Interviewer: The target is the transcriptional antiterminator Rof from a Gammaproteobacteria bacterium: MTDYVPIDCDQHSVLELLAMRRVPVTLEGVDEQGEACRLQGVVCDVVTRDGGEYLVLACADRRISTRLDRISVLLGGHDDVLWRQKNGNHD

The starting nanobody, numbered sequentially, is: EVQLAESGGGLVEPGGSLRLSCAASGRISDLLSMGWGRQAPGKQRELVATIFNDGETKYVDSVKGRFTISRDNAKNTVYLQMNSLKPEDTAVYYCNALAVLPDGLLDRSWGQGTQVTVSS

Predicted starting complex, target first:
């Protein structure tokens, strides 16, 4: 069973656009234990798995999946904010 | 799986210093971060310090300026230099590591902990 609640539709659409355009980002957020995580990669996809939705980043020679509701911010070059979570705990 | 071995805890007077060490072994080629949490009796575990692959660090506010996290990448070991220790720093300190699993999901492992006691 999953505690995932879908994010806002407009926010979801921005993530899909980033994936279509293969945008390089720095992702900041939390893991499933609520602890800080930070990684860099190219946005590749938005997928559904195990009852949740995940952003897939290509990082070096592997792909890393982060659940959408746990992402706080995606930063572009020069630390430009490309996407920011609207859910309260990650704003 | 990642195994974590902490050392360096002990009893110290207020104002003193300790240096904690945590060596990672096992499936360590895919670590994204290492860090330290702590748990005082009757309290929830809290993040203390994290160092990420890109060298960025984060600290809980109560330890900023007193604690420094560092990493020896050749040994896959992180250190927590704890200066100006206060009685409220008394806790079990747990090392943690965030790894990428083969399926692309993230997994955070915790060590067994080392006791730090700050008392007169």
């Amino acid at each position: 069973m999953t505690d995932y609640v879908p994010i806002d539709c407009d926010q979801h659409s921005v993530l899909e656009l980033l994936a279509m355009r293969r945008v390089p980002v720095t992702l900041e957020g939390v893991d499933e234990q609520g602890e800080a995580c930070r990684l860099q990669g190219v946005v590749c996809d938005v997928v559904t798995r195990d009852g949740g939705e995940y952003l897939v980043l290509a990082c070096a020679d592997r792909r890393i999946s982060t659940r959408l509701d746990r992402i706080s911010v995606l930063l572009g070059g020069h630390d430009d904010v490309l996407w920011r979570q609207k859910n309260g705990n990650h704003d | 799986e990642v195994q974590l071995a902490e050392s360096g805890g002990g009893l110290v007077e207020p104002g003193g210093s300790l240096r904690l060490s945590c060596a990672a072994s096992g499936r360590i080629s895919d670590l994204l971060s290492m860090g330290w949490g702590r748990q005082a009796p009757g309290k929830q575990r809290e993040l203390v310090a994290t160092i990420f692959n890109d060298g960025e660090t984060k600290y809980v506010d109560s330890v900023k300026g007193r604690f420094t996290i560092s990493r020896d990448n050749a040994k896959n070991t992180v250190y927590l230099q704890m200066n100006s220790l206060k009685p409220e720093d008394t806790a079990v300190y747990y090392c943690n590591a965030l790894a990428v699993l083969p399926d692309g999901l993230l997994d955070r492992s915790w060590g067994q902990g080392t006791q730090v006691t700050v008392s007169s």

Designer: Every structure and binding outcome here comes from computation, with nothing measured.

Interviewer: The first round swaps D30A and D54E. The binder's D30 in CDR1 salt-bridges target R62; its D54 in CDR2 salt-bridges R38 and hydrogen-bonds to Q40. Which way does affinity move?

Designer: Sharply downward, as predicted, with no reliable pose. Alanine removes a charge and glutamate pushes one farther out, so either could disrupt an arginine pairing.

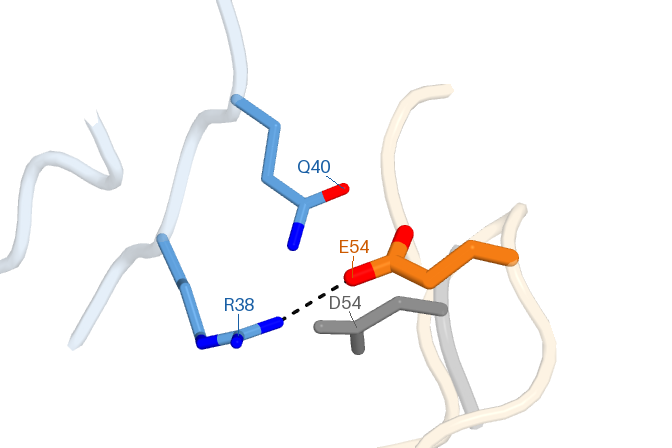
D54E near target R38 and Q40, with the old side chain gray, the new one orange and target residues blue. Dashes in these pictures mark polar contacts in a single prediction; the text counts only contacts that most of the models share.

Interviewer: Now F52Y and L105T. Binder F52 in CDR2 lies against target A36, C37 and R38, and L105 in CDR3 against R49 and Y54. Tighter or looser?

Designer: Tighter, by prediction, so this becomes the parent sequence. Y52 keeps only R38, and T105 just grazes target S65. Binder D54 loses its bond to Q40, L98 its contact with C37, and D103 its backbone bond to R49. These thinner contacts don't explain the gain, and neither swap can claim it alone.

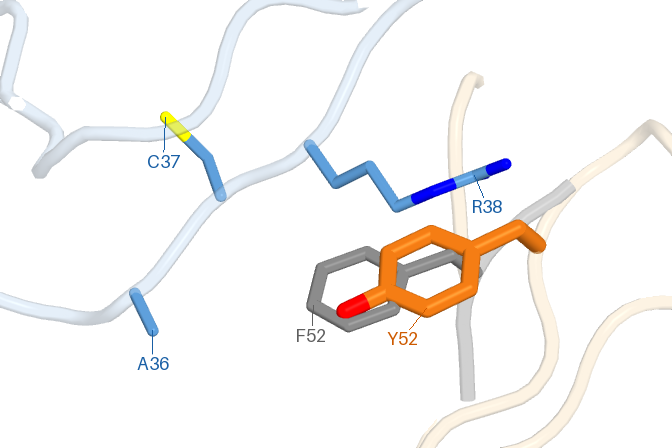
F52Y beside target A36, C37 and R38.

Interviewer: What do Y52F and D103L do to the complex? Binder Y52 rests on target R38, while D103 in CDR3 skims R49.

Designer: They greatly weaken it in the model, leaving no dependable pose. The starting design docks with phenylalanine, so losing the negative charge near R49 may matter.

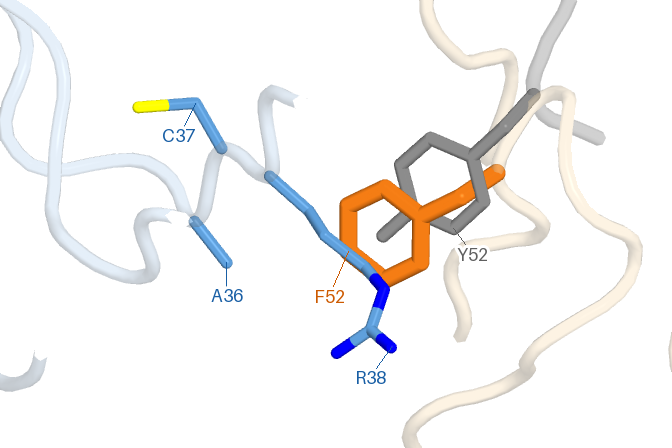
Y52F beside target A36, C37 and R38.

Interviewer: Binder G104 hydrogen-bonds to target S65, backbone to backbone, and T105 brushes that serine. Describe binding with G104K and T105D.

Designer: It is predicted to be far weaker than the parent's, with no settled pose. Glycine may allow a close backbone approach that lysine obstructs, though the new aspartate could also contribute.

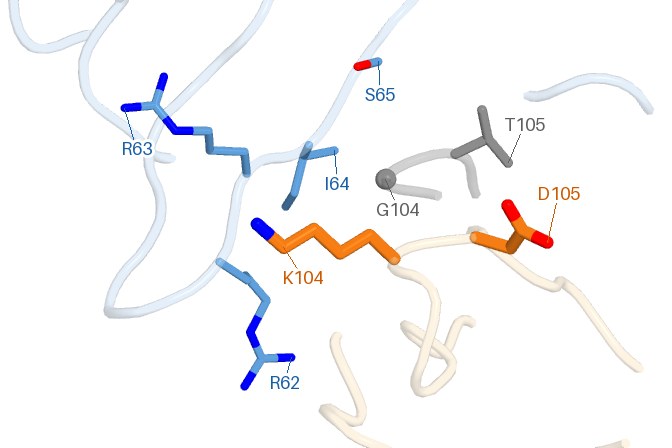
G104K and T105D overlaid on the parent's pose, near target R62 through S65.

Interviewer: Next come L106E and R108H in CDR3. Binder L106 leans on target I64. R108 salt-bridges D31, lies against E35 and makes backbone-involving hydrogen bonds with Q33 and A36. Where does affinity go?

Designer: Predicted affinity falls steeply, and placement is uncertain. Glutamate probably suits the greasy isoleucine poorly, while histidine lacks arginine's reach and dependable charge.

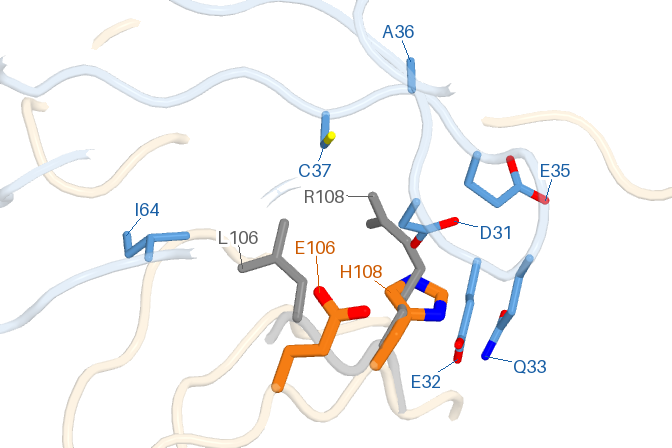
R108H and L106E overlaid on the parent's pose, near target D31, E35 and I64.

Interviewer: Are E56Q and T105Y tighter or looser? Binder E56 in CDR2 has only glancing contact with target R38, as T105 does with S65.

Designer: Neither; predicted binding is about the same, and the parent stays. Q56 still grazes R38. Y105 contacts target R49, D50, Y54 and S65, hydrogen-bonding to the first two, and binder D103 regains its backbone bond to R49. Extra contacts need not bring a gain.

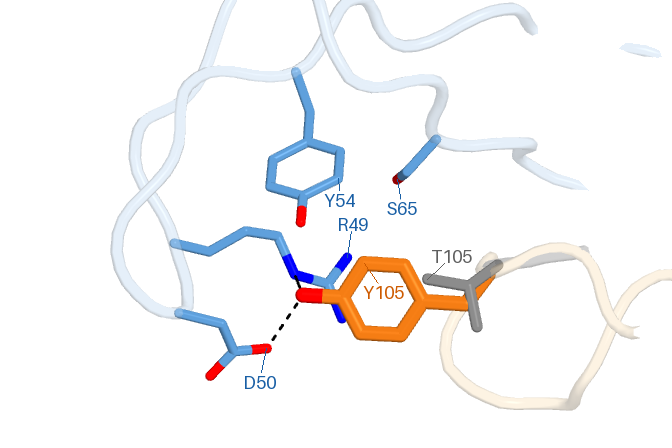
T105Y among target R49, D50, Y54 and S65.

Interviewer: Binder V100 in CDR3 sits against target I64, and R108 holds D31 and its neighbours. What do V100E and R108N do?

Designer: They weaken the modelled complex severely, and no convincing pose emerges. Putting a charge against isoleucine and removing a salt bridge are both plausible causes.

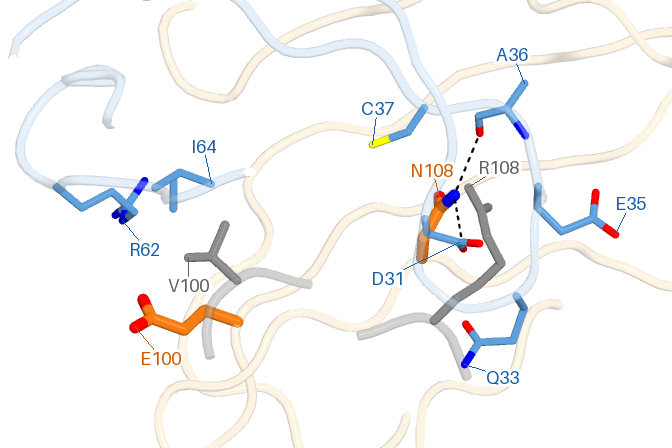
R108N and V100E near target D31, E35, R62 and I64.

Interviewer: In CDR1, binder L31 has no consistent partner and L32 touches target I64. Describe binding with L31F and L32V.

Designer: It is predicted to be tighter, giving a new parent sequence. F31 still has no regular partner, while V32 rests on target L39. Binder L106 also gains L39, and D103 recovers its backbone bond to R49. The smaller valine may let the hydrophobic surfaces settle together, though phenylalanine could help indirectly.

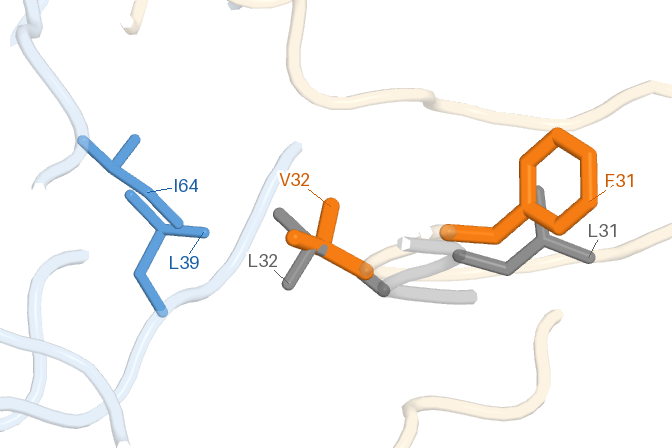
L32V and L31F with target L39 and I64.

Interviewer: Which way does affinity move with D54S and L106M? Binder D54 pairs with target R38, and L106 covers L39 and I64.

Designer: Far downward in the prediction, without a trustworthy pose. Serine cannot form the salt bridge, and flexible methionine may fit the hydrophobic patch less snugly.

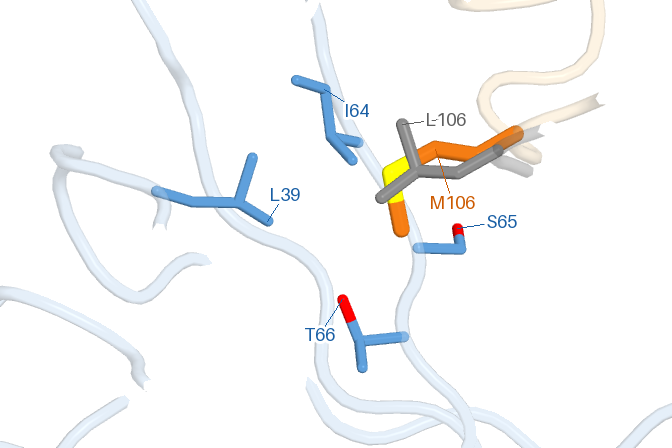
L106M near target L39, I64, S65 and T66.

Interviewer: Take D103T and R108S. Binder D103 has its backbone bond to target R49, and R108 its salt bridge to D31. Tighter or looser?

Designer: Much looser, the model says, and it cannot place the binder reliably. Serine is probably too short to replace arginine's network, and threonine removes a charge near R49.

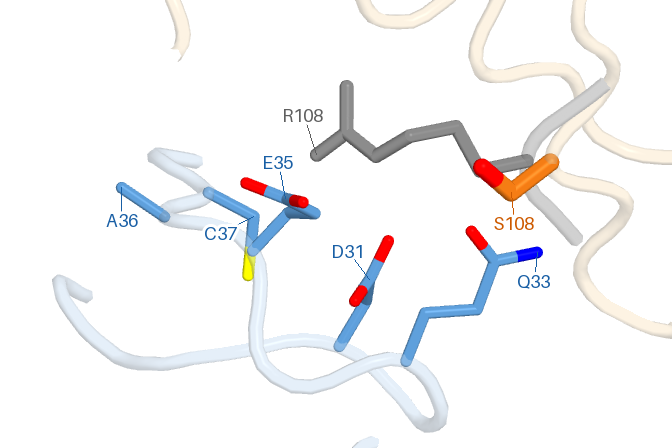
R108S overlaid on the parent's pose, near target D31, Q33, E35 and A36.

Interviewer: What do D103L and G104T do to the complex? The old binder residues make backbone bonds to target R49 and S65, respectively.

Designer: Its predicted strength drops greatly, with no clear docking. Backbone bonds depend on loop shape, which branched threonine or leucine could distort.

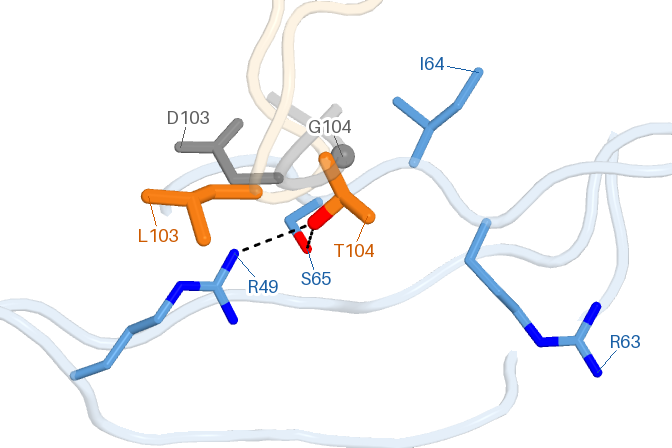
G104T and D103L near target R49, I64 and S65.

Interviewer: Describe binding with D54F and R108Y, replacing the binder's salt-bridge partners for target R38 and D31.

Designer: It is computed to be far weaker, and the pose is unresolved. Aromatic bulk apparently cannot replace complementary charge at one or both sites.

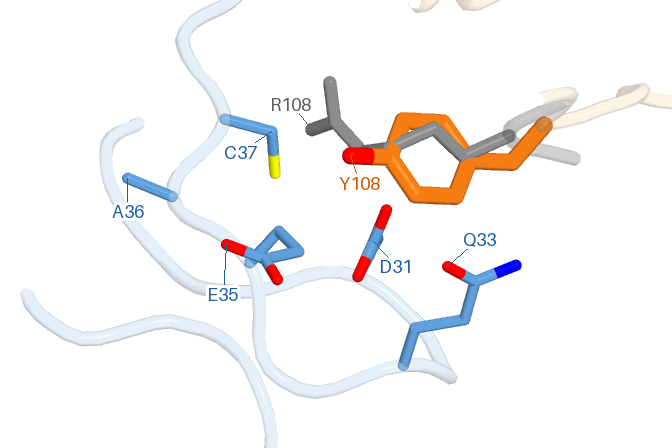
R108Y overlaid on the parent's pose, near target D31, Q33, E35 and A36.

Interviewer: Where does affinity go with Y52F and G104H? Binder Y52 lies along target R38, and G104 bonds to the backbone of S65.

Designer: Steeply down in the model, with no firm pose. Histidine may crowd the backbone pairing, consistent with the lysine and threonine variants, but the lost hydroxyl could count too.

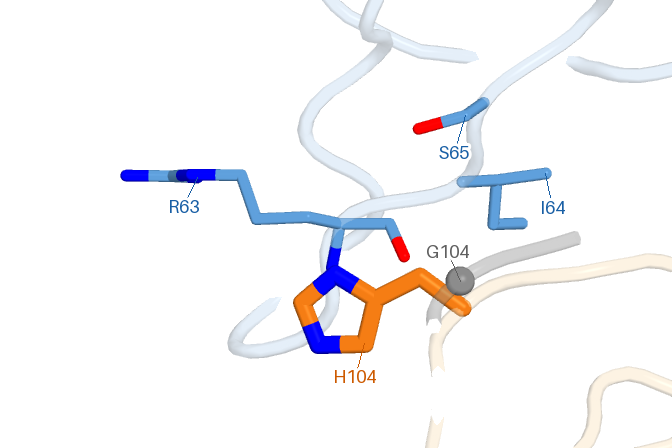
G104H beside target R63, I64 and S65.

Interviewer: Are G104N and R108N tighter or looser? The binder's glycine pairs with target S65, and its arginine with D31.

Designer: Far looser by prediction, without a credible pose. Asparagine can adopt some of glycine's unusual backbone angles, but it may still crowd 104, and it supplies no charge at 108.

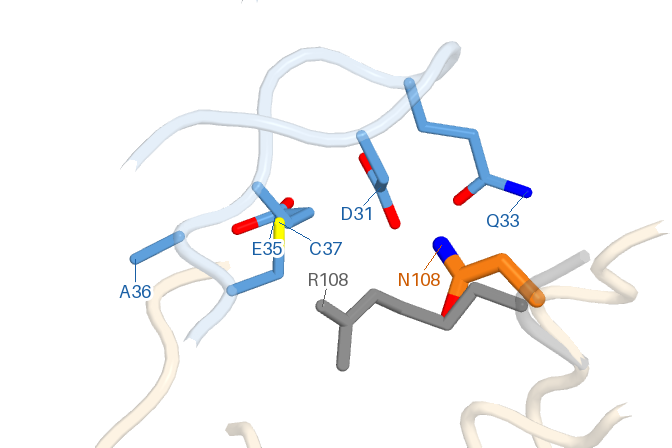
R108N overlaid on the parent's pose, near target D31, Q33, E35 and A36.

Interviewer: Binder D54 and R108 salt-bridge target R38 and D31. What do D54N and R108I do?

Designer: They greatly weaken the predicted complex, leaving its arrangement uncertain. Asparagine keeps aspartate's shape without its charge, and isoleucine offers nothing polar to an acidic patch, so lost charge pairing is the likely cause.

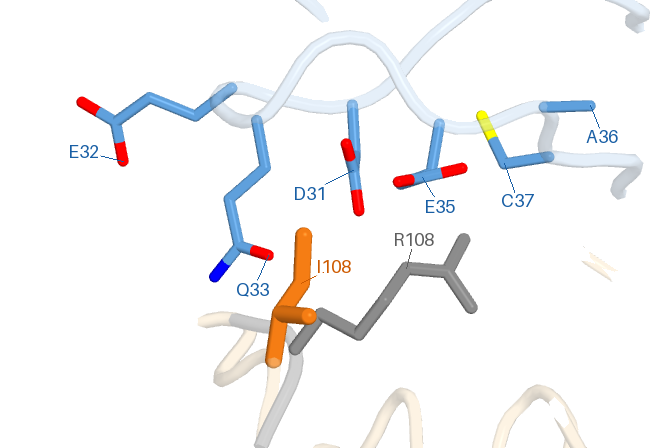
R108I overlaid on the parent's pose, near target D31, Q33, E35 and A36.

Interviewer: Describe binding with D30S and L106I. Binder D30 pairs with target R62, and L106 nestles against L39 and I64.

Designer: It is expected to be much weaker, with no reliable placement. Serine gives up the salt bridge, and isoleucine branches nearer the backbone, which may spoil the fit.

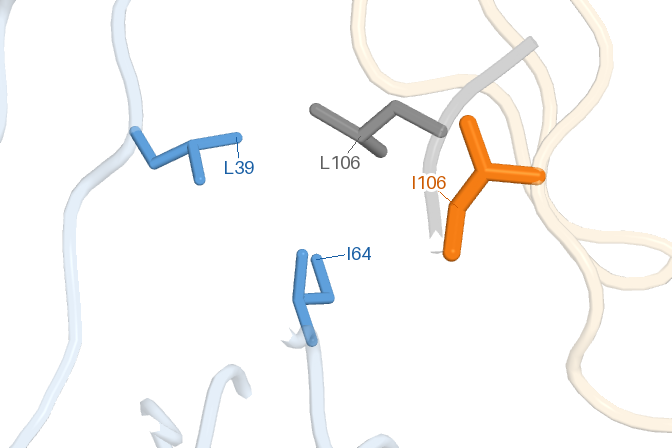
L106I overlaid on the parent's pose, near target L39 and I64.

Interviewer: Which way does affinity move with D30E and Y52F? Binder D30 salt-bridges target R62, and Y52 rests on R38.

Designer: Sharply downward, as modelled, again without a dependable pose. Glutamate keeps the charge, so its extra length may matter, or the tyrosine's hydroxyl may count in this parent.

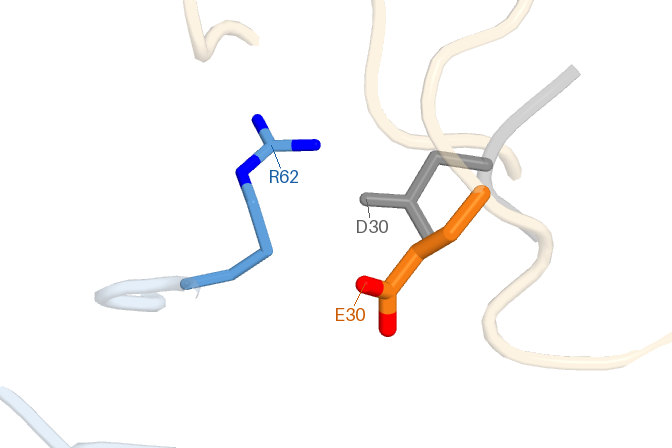
D30E overlaid on the parent's pose, near target R62.

Interviewer: Which design comes out best overall?

Designer: The one carrying L31F, L32V, F52Y and L105T: EVQLAESGGGLVEPGGSLRLSCAASGRISDFVSMGWGRQAPGKQRELVATIYNDGETKYVDSVKGRFTISRDNAKNTVYLQMNSLKPEDTAVYYCNALAVLPDGTLDRSWGQGTQVTVSS

It is predicted to bind far better than the start, with moderate confidence in the interface.

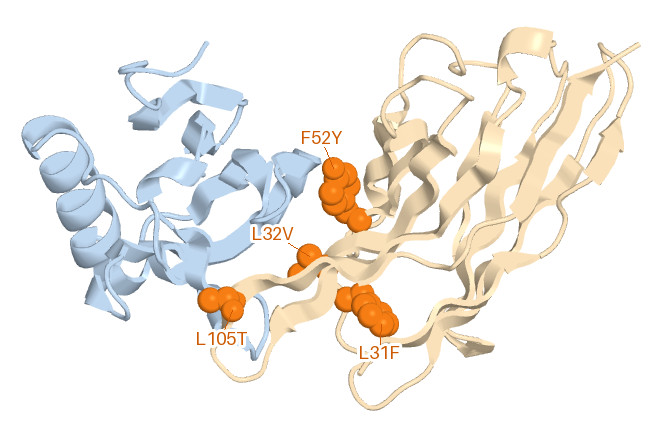
The final complex, target pale blue and binder pale orange, with side chains that differ from the start as orange spheres.

Interviewer: What does this target want from a binder?

Designer: The predictions favor complementary charges around a hydrophobic patch. Binder aspartates at 30 and 54 meet target R62 and R38, with Y52 also resting on R38. Arginine at 108 engages target D31, Q33, E35 and A36, and framework W110 adds contacts with Q33 and E35. Aliphatic V32, V100 and L106 cover target L39 and I64. Binder D103 and G104 make backbone bonds to target R49 and S65, while 105 accepts threonine or, alongside E56Q, tyrosine.

They argue against removing or lengthening the salt-bridging aspartates, replacing R108 or D103, adding a side chain at 104, and putting charge against the hydrophobic patch. Even similar replacements for L106 appear only in much poorer variants. Since every swap comes in a pair, these preferences remain inferences.